Side-chain substitutions in an antibody Fv against GroES

The target was the bacterial co-chaperonin GroES: MKIKPISDKVVLKLLDPKEKTSGGIYLPDEAQEETHLAEVIAVGEGRFSESGQLIKPGVKKGQKVLIKGKWAGDNVTIDGVEYKIVSDTDILAVVED

The starting design was an antibody Fv: VH: QVQLVESGGGLVQPGRSLRLSCAASGFTFSNYAMHWVRQVPGKGLEWVSGINGDGSNTVYADFVKGRFTIARDNAKNSLFLQMNSLRAEDTALYYCAKESPGKPFSSIGMDVWGQGTTVTVSS VL: AIQMTQSPSSLSASVGDRVTITCRTSQTIYSYLNWYQQKPGKAPKLLIYDAKKLQSGVPSRFSGSGYGTDFTLTISSLQPEDFATYFCQQDLFPPTAFGQGTKVEIK

Predicted complex (target, then binder):
Amino acid sequence: MKIKPISDKVVLKLLDPKEKTSGGIYLPDEAQEETHLAEVIAVGEGRFSESGQLIKPGVKKGQKVLIKGKWAGDNVTIDGVEYKIVSDTDILAVVED
Amino acid sequence: QVQLVESGGGLVQPGRSLRLSCAASGFTFSNYAMHWVRQVPGKGLEWVSGINGDGSNTVYADFVKGRFTIARDNAKNSLFLQMNSLRAEDTALYYCAKESPGKPFSSIGMDVWGQGTTVTVSS
Amino acid sequence: AIQMTQSPSSLSASVGDRVTITCRTSQTIYSYLNWYQQKPGKAPKLLIYDAKKLQSGVPSRFSGSGYGTDFTLTISSLQPEDFATYFCQQDLFPPTAFGQGTKVEIK
């Protein structure tokens, strides 16, 4: 079965950053925390603000993103494969070509 | 100069509780994720739990979920493991370990370990 | 969870021998594998991270290789201080896991 995230949640699959990407990212040596490359598998519909306005996550299915290390979010197993479910606030950046 | 010193181990009966402490010195404690790893005498290493630098994320091995709680007090450079509902199979030497400095797109490992504190769970 | 299997579980070797230890994982961890050395009565010591990168202060006779599910630790010329137990660890995501260990004994 397929898991569909709710609210501000995003399902990610961790990627190998050594896979060929045209838009590589350099992080400065001063970074003290791990970063991980992941692919957006599914995106929640968003959360409502206090005024009732829908705030959608800033990512789309299929995008590559950076997350703040291996600690972010929760792991979930789908058909024997591990994925992460994170809040959209755990996503640091979208990697563009 | 980087040091981790565990304490709080001892002999306890099954079903009871014990709280382990780890005192850290020689580094900026809040910058690093921390781990508890245990070892039954004559056997291998078992990862127990981990916590990120600011304490906002915790993860547990399945065999301790719901029984153990990891915590840190960054003002006191201290890591803790609250162990409830102890079982005989929790008998082990418990290590406190510090992650290496973070690196993008890389595993980093645990570069500093304490000497461990022994927990014995027996009738 | 990711299963970690080391081979062999023990071996006997002489000073000067080339020693090879393997670690297999149940699913790819790319390069996110670490190796540790543990001597009796001591805490583990990090040797290699990210499959093949040597930790500071580790002698160059230690090397790591592999990617995906199959990884190898090699000691090119065994020294007396290398008799110990060696563990691999997956470090792609928590909960992390260690292999069961490989004990290297004097012949």

H: and L: mark the binder's heavy and light chains, each numbered sequentially, and residues without a prefix belong to the target. All structures and binding outcomes here were computed, and none was measured in an assay.

The site combined strands and loops. Target W71 lay among H:A33, H:H35, H:N52, H:N57 and H:V59, while neighboring K70 formed salt bridges with H:E99 and L:D91. CDR-H3 reached across Q32 to H36, and the light chain covered L14 to K18, along with N75 and E82.

The first variant was L:S31W, at a CDR-L1 serine that hydrogen-bonded to K18. Predicted affinity fell sharply. No reliable binding pose emerged, but a bulky indole may have been hard to accommodate where a small hydroxyl had met the target loop.

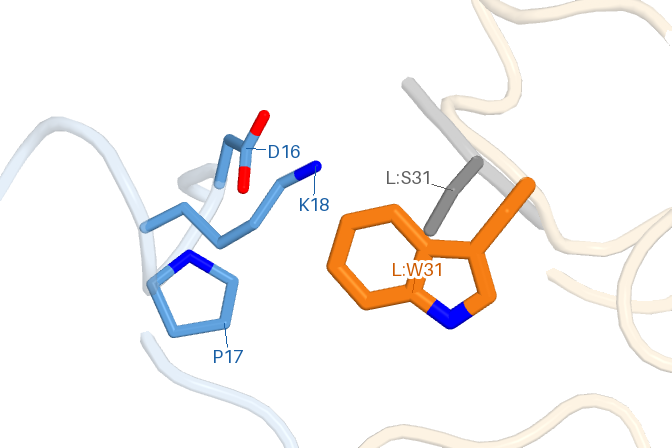
L:S31W near target D16, P17 and K18, with the old side chain in gray, the new one in orange and target residues in blue. Dashes in these pictures mark polar contacts in a single prediction; the description keeps to bonds found in a majority of the models.

H:Y32A shortened a CDR-H1 tyrosine that only grazed Q32. Predicted affinity was essentially unchanged, and the substitution was not kept. The alanine made no lasting contact, suggesting that the ring had contributed little.

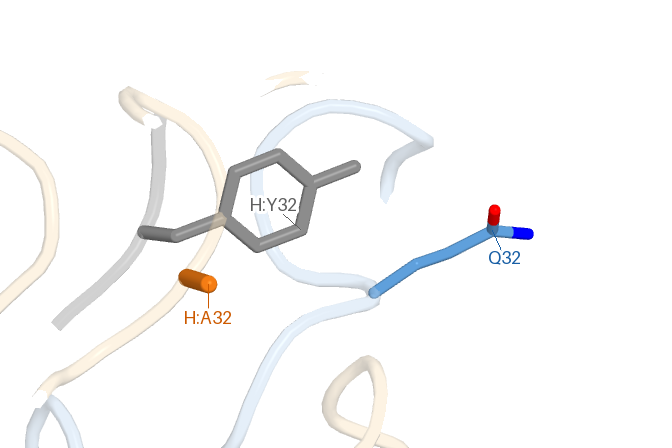
H:Y32A beside target Q32.

In CDR-H2, H:G50T added a side chain where glycine had lightly touched W71. The result was a predicted loss. The complex could not be modelled with confidence; one possibility is that a branched residue crowded the space around the tryptophan.

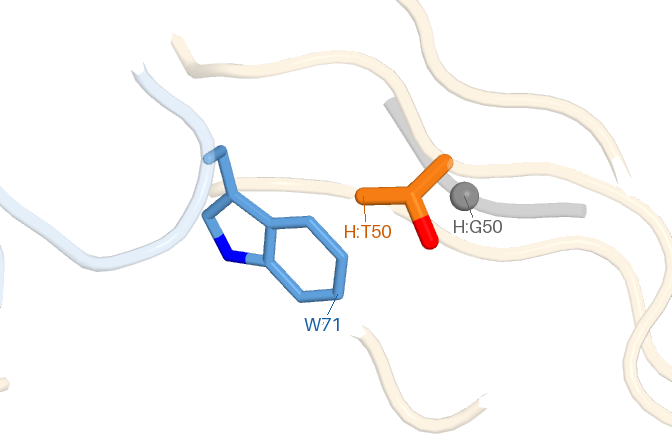
H:G50T beside target W71.

H:F105Y put a hydroxyl on the CDR-H3 ring that lay against P17, T35, H36 and L66, at a residue also bonded to T35 backbone to backbone. Predicted affinity held level, and the phenylalanine stayed. Tyrosine retained P17 and traded the other contacts for a backbone hydrogen bond to K18, an apparently even exchange.

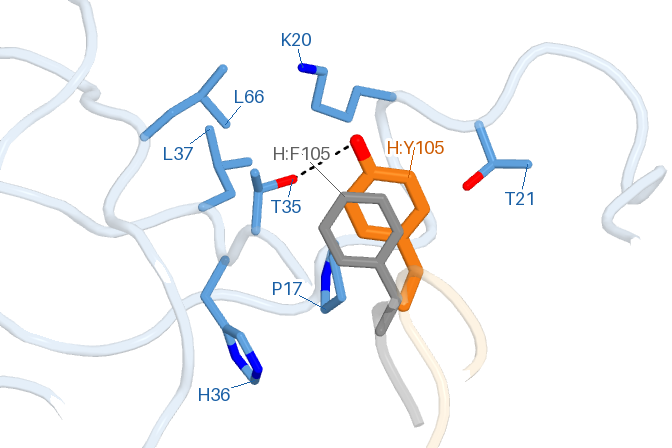
H:F105Y among target P17, K20, T21, T35, H36, L37 and L66.

H:N52A + H:V59T changed two CDR-H2 residues that both rested on W71. Predicted affinity fell, and the pose was uncertain. Shortening one side chain and making the other more polar could each have weakened the cover over the indole.

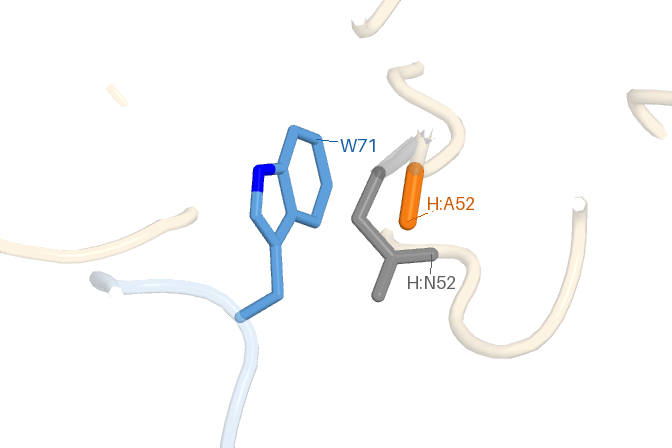
H:N52A beside target W71.

H:Y32S + H:G50T + H:N52G combined substitutions at the light Q32 contact and two positions bordering W71. This gave a predicted loss. H:T50 and L:T96 now packed against W71, but H:A33 and H:N57 lost it, and neither H:S32 nor H:G52 held the target. The new arrangement seemed a poorer fit for the tryptophan.

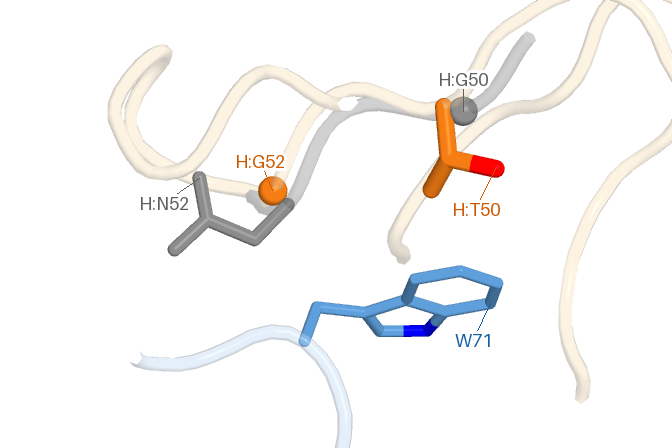
H:G50T and H:N52G around target W71.

Next came H:G102Y + L:Y30N. The CDR-H3 glycine shared a backbone hydrogen bond with Q32, while the CDR-L1 tyrosine bonded to the backbone of L14 and lay along L15 and D16. Predicted affinity dropped, with no dependable pose to inspect. Losing glycine's flexibility or tyrosine's reach could have been responsible.

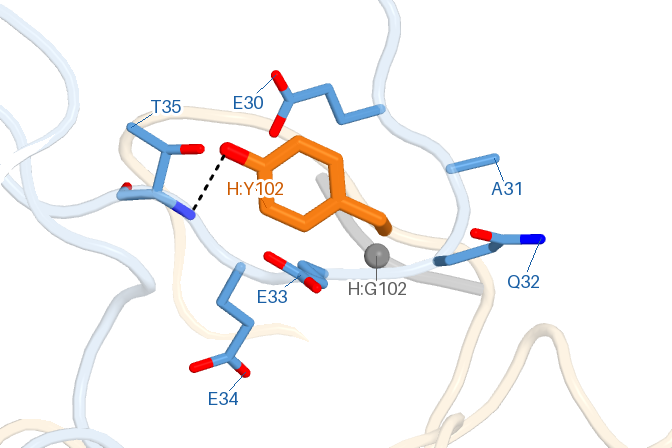
H:G102Y near target E30, A31, Q32, E33, E34 and T35.

H:N57K + L:F93I replaced a CDR-H2 asparagine on W71 and a CDR-L3 phenylalanine on L14 and E82. Predicted affinity rose, making this the best design so far. The lysine brushed W71, G73 and D74, and the isoleucine kept L14 and E82 while adding N75. A positive charge near D74 and a more compact hydrophobe were both plausible contributors, though neither was tried alone.

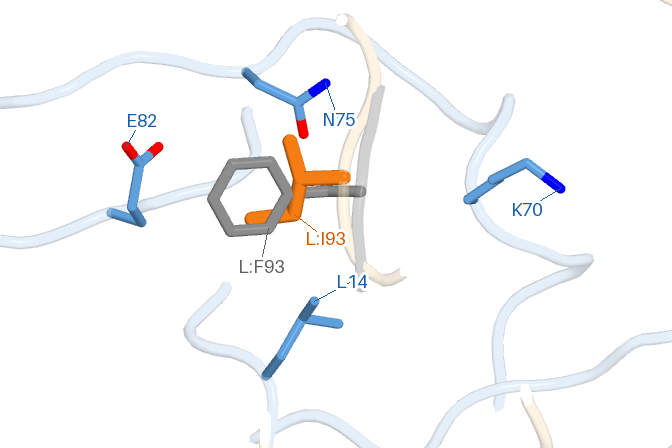
L:F93I among target L14, K70, N75 and E82.

On that background, H:N52L + H:P104V altered a W71 contact and a CDR-H3 proline lying against L27. A predicted loss followed. Both new residues kept those partners and L:Y32 gained P17, but H:F105 lost a contact with I25. Removing the proline may have loosened the loop, although the contacts gave no clear explanation.

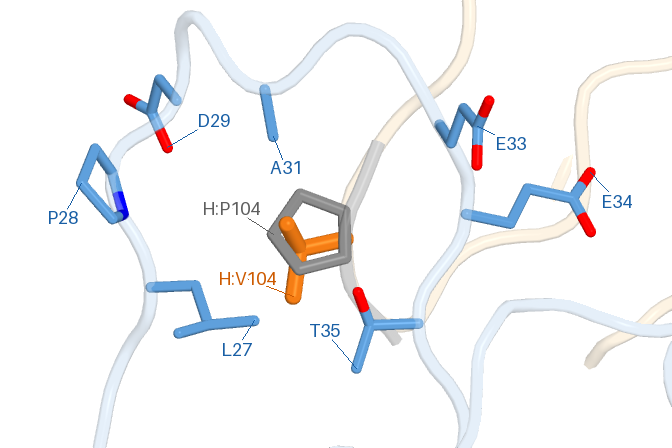
H:P104V near target L27, P28, D29, A31, E33, E34 and T35.

L:Y32L + L:D91N + L:I93V changed a CDR-L1 tyrosine that packed against and hydrogen-bonded to H36, the CDR-L3 aspartate paired with K70, and the recently added isoleucine on L14, N75 and E82. Predicted affinity barely moved, so none was carried forward. The leucine met P17, the asparagine hydrogen-bonded to K70, and the valine gave up L14. New light-chain contacts with P17, W71 and the E82 backbone may have offset these trades and the backbone bonds that H:F105 lost. In this combination, the salt bridge from L:91 was dispensable.

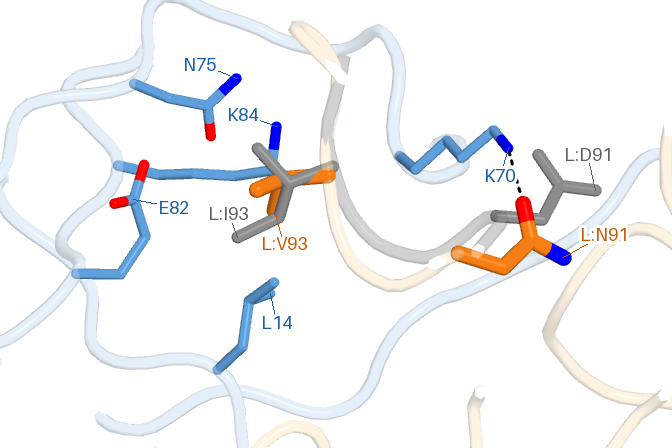
L:I93V and L:D91N near target L14, K70, N75, E82 and K84.

L:P95K replaced a CDR-L3 proline that had no persistent contact with the target. It produced a predicted gain and became the best design so far. The lysine made no steady contact either, but H:E99 gained a hydrogen bond to W71 and L:P94 packed against that ring. Meanwhile, the contacts of H:H35 with W71, L:I93 with L14 and L:P94 with N75 faded. The benefit was probably indirect, with the loop settling differently around the tryptophan.

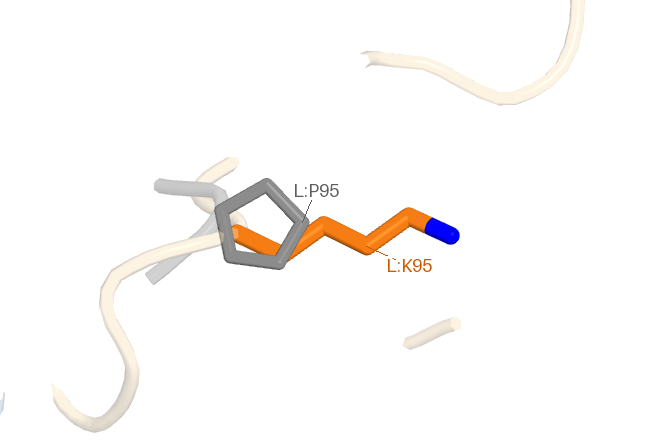
L:P95K, with no target residue close enough to be drawn.

H:I108P + L:S31T + L:L92F changed a CDR-H3 isoleucine skimming E34, the serine bonded to K18, and a CDR-L3 leucine on L14. Predicted affinity rose, and all three joined the best design so far. The proline packed against E34, the phenylalanine spanned L14 and E82, and H:S106 gained a backbone hydrogen bond to H36. The threonine only grazed P17; K18 lost both its hydrogen bond and a salt bridge with L:D50, and H:F105 lost some packing. A stiffer CDR-H3 and broader hydrophobic cover may have outweighed those costs. The result also suggested that L:S31W had suffered more from bulk than from losing K18.

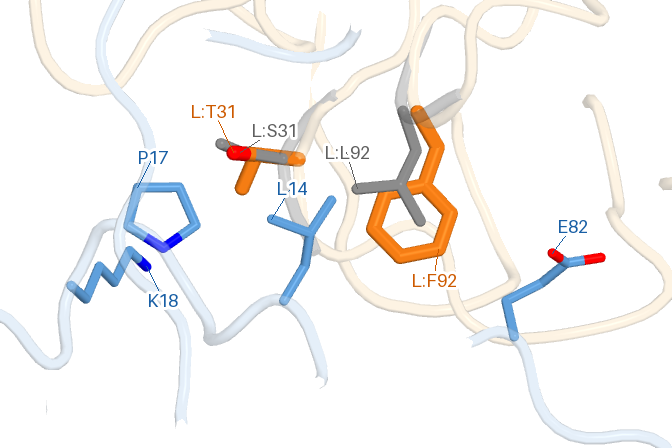
L:L92F and L:S31T near target L14, P17, K18 and E82.

The next variant was H:H35K + L:Y30W + L:P94Y. The CDR-H1 histidine was by now barely touching W71, the tyrosine covered L14 through P17, and the proline sat on K70 and W71. The predicted loss was large. H:K35 brought positive charge close to K70, and L:W30 lost L14, including the backbone hydrogen bond, while L:Y94 kept the proline's partners. Charge repulsion and the missing tyrosine hydroxyl were likely contributors.

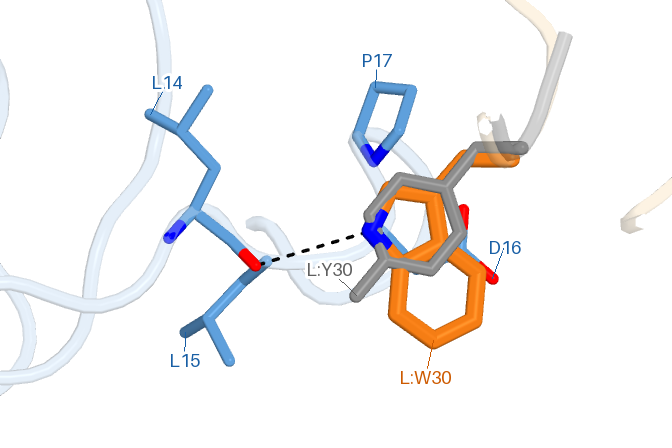
L:Y30W beside target L14, L15, D16 and P17.

H:V59F + H:P104Y placed aromatic rings at the valine on W71 and at the proline, which now lightly touched E33 and T35. Predicted affinity fell steeply. The rings reached W71 and L27 respectively, and H:H35 regained W71. However, H:K57 lost its packing on W71, and the hydrogen bonds from H:E99 to W71 and H:S106 to H36 disappeared. The added bulk appeared to displace useful neighboring contacts.

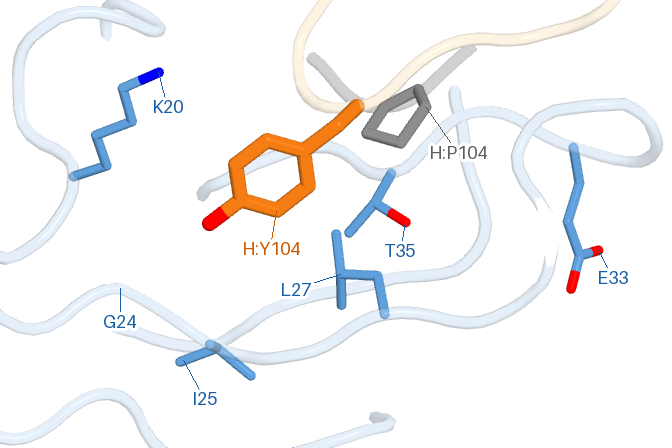
H:P104Y near target K20, G24, I25, L27, E33 and T35.

H:G50Y + H:V59I enlarged the glycine at the edge of W71 and the valine packed against it. A large predicted loss resulted, without a trustworthy pose. Every variant that gave H:50 a side chain had fared poorly, consistent with limited room there, though the isoleucine could have contributed.

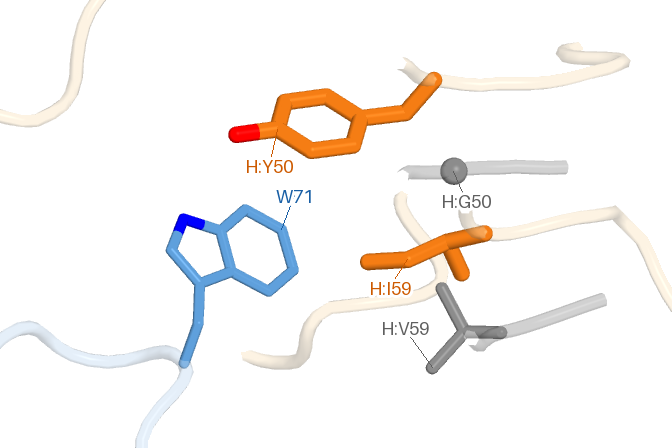
H:V59I and H:G50Y around target W71.

H:A33Y + L:D91E + L:F92V changed a CDR-H1 alanine on W71, the aspartate paired with K70, and the phenylalanine across L14 and E82. Predicted affinity dropped heavily. Tyrosine still touched W71 and glutamate kept the salt bridge, but valine only skimmed L14 and K70. H:K57 exchanged its G73 contact and a salt bridge with D74 for a bond to the W71 backbone, and H:E99 lost its hydrogen bond to W71. Crowding at the tryptophan and thinner cover over L14 could both have mattered.

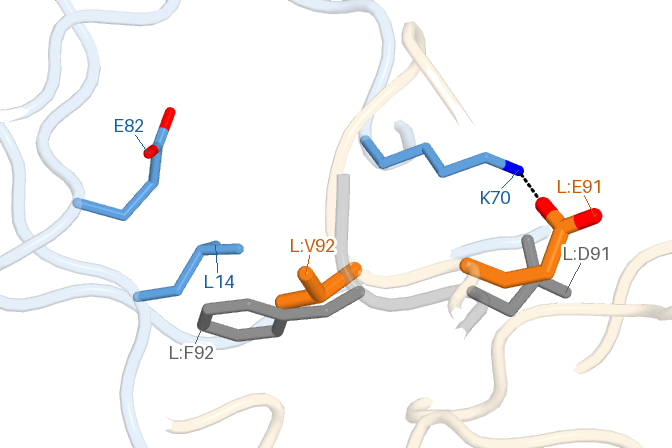
L:F92V and L:D91E near target L14, K70 and E82.

The best design overall carried H:N57K + H:I108P + L:S31T + L:L92F + L:F93I + L:P95K. It showed a large predicted gain over the start, with moderate confidence in the modelled interface.

Its sequence was: VH: QVQLVESGGGLVQPGRSLRLSCAASGFTFSNYAMHWVRQVPGKGLEWVSGINGDGSKTVYADFVKGRFTIARDNAKNSLFLQMNSLRAEDTALYYCAKESPGKPFSSPGMDVWGQGTTVTVSS VL: AIQMTQSPSSLSASVGDRVTITCRTSQTIYTYLNWYQQKPGKAPKLLIYDAKKLQSGVPSRFSGSGYGTDFTLTISSLQPEDFATYFCQQDFIPKTAFGQGTKVEIK

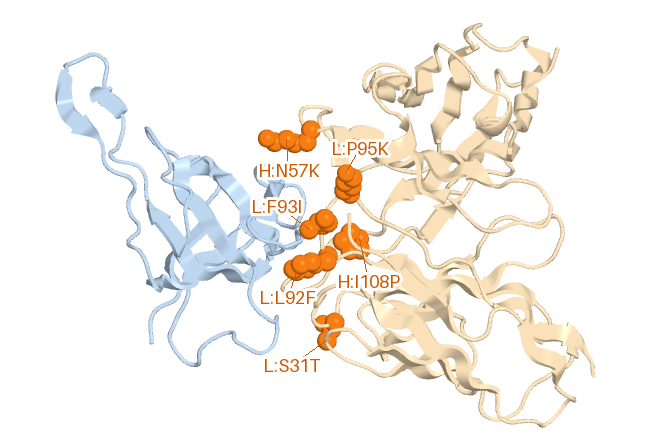
The whole final complex, with the target in pale blue, the binder in pale orange and side chains that differ from the start as orange spheres.

For this target, the predictions favored a close-fitting pocket around W71, with glycine at H:50, the modest side chains of H:A33, H:N52, H:V59 and L:P94, and H:K57 reaching past the ring to D74. Beside it, K70 was best met by acidic or hydrogen-bonding partners at H:99 and L:91. In CDR-H3, they favored an aromatic at H:105, prolines at H:104 and H:108, and backbone bonds to T35 and H36. On the light chain, they favored tyrosine at L:30 along L14 to P17, a small residue at L:31, phenylalanine and isoleucine at L:92 and L:93 over L14, N75 and E82, and lysine over proline at L:95. L:Y32 on H36 and the framework residue L:Y67 on D16 completed the interface.

The predictions argued against extra bulk around W71 or at L:31, positive charge next to K70, and replacing L:Y30. Most of these preferences came from combined substitutions, so they were firmer as a pattern than as rules for single residues.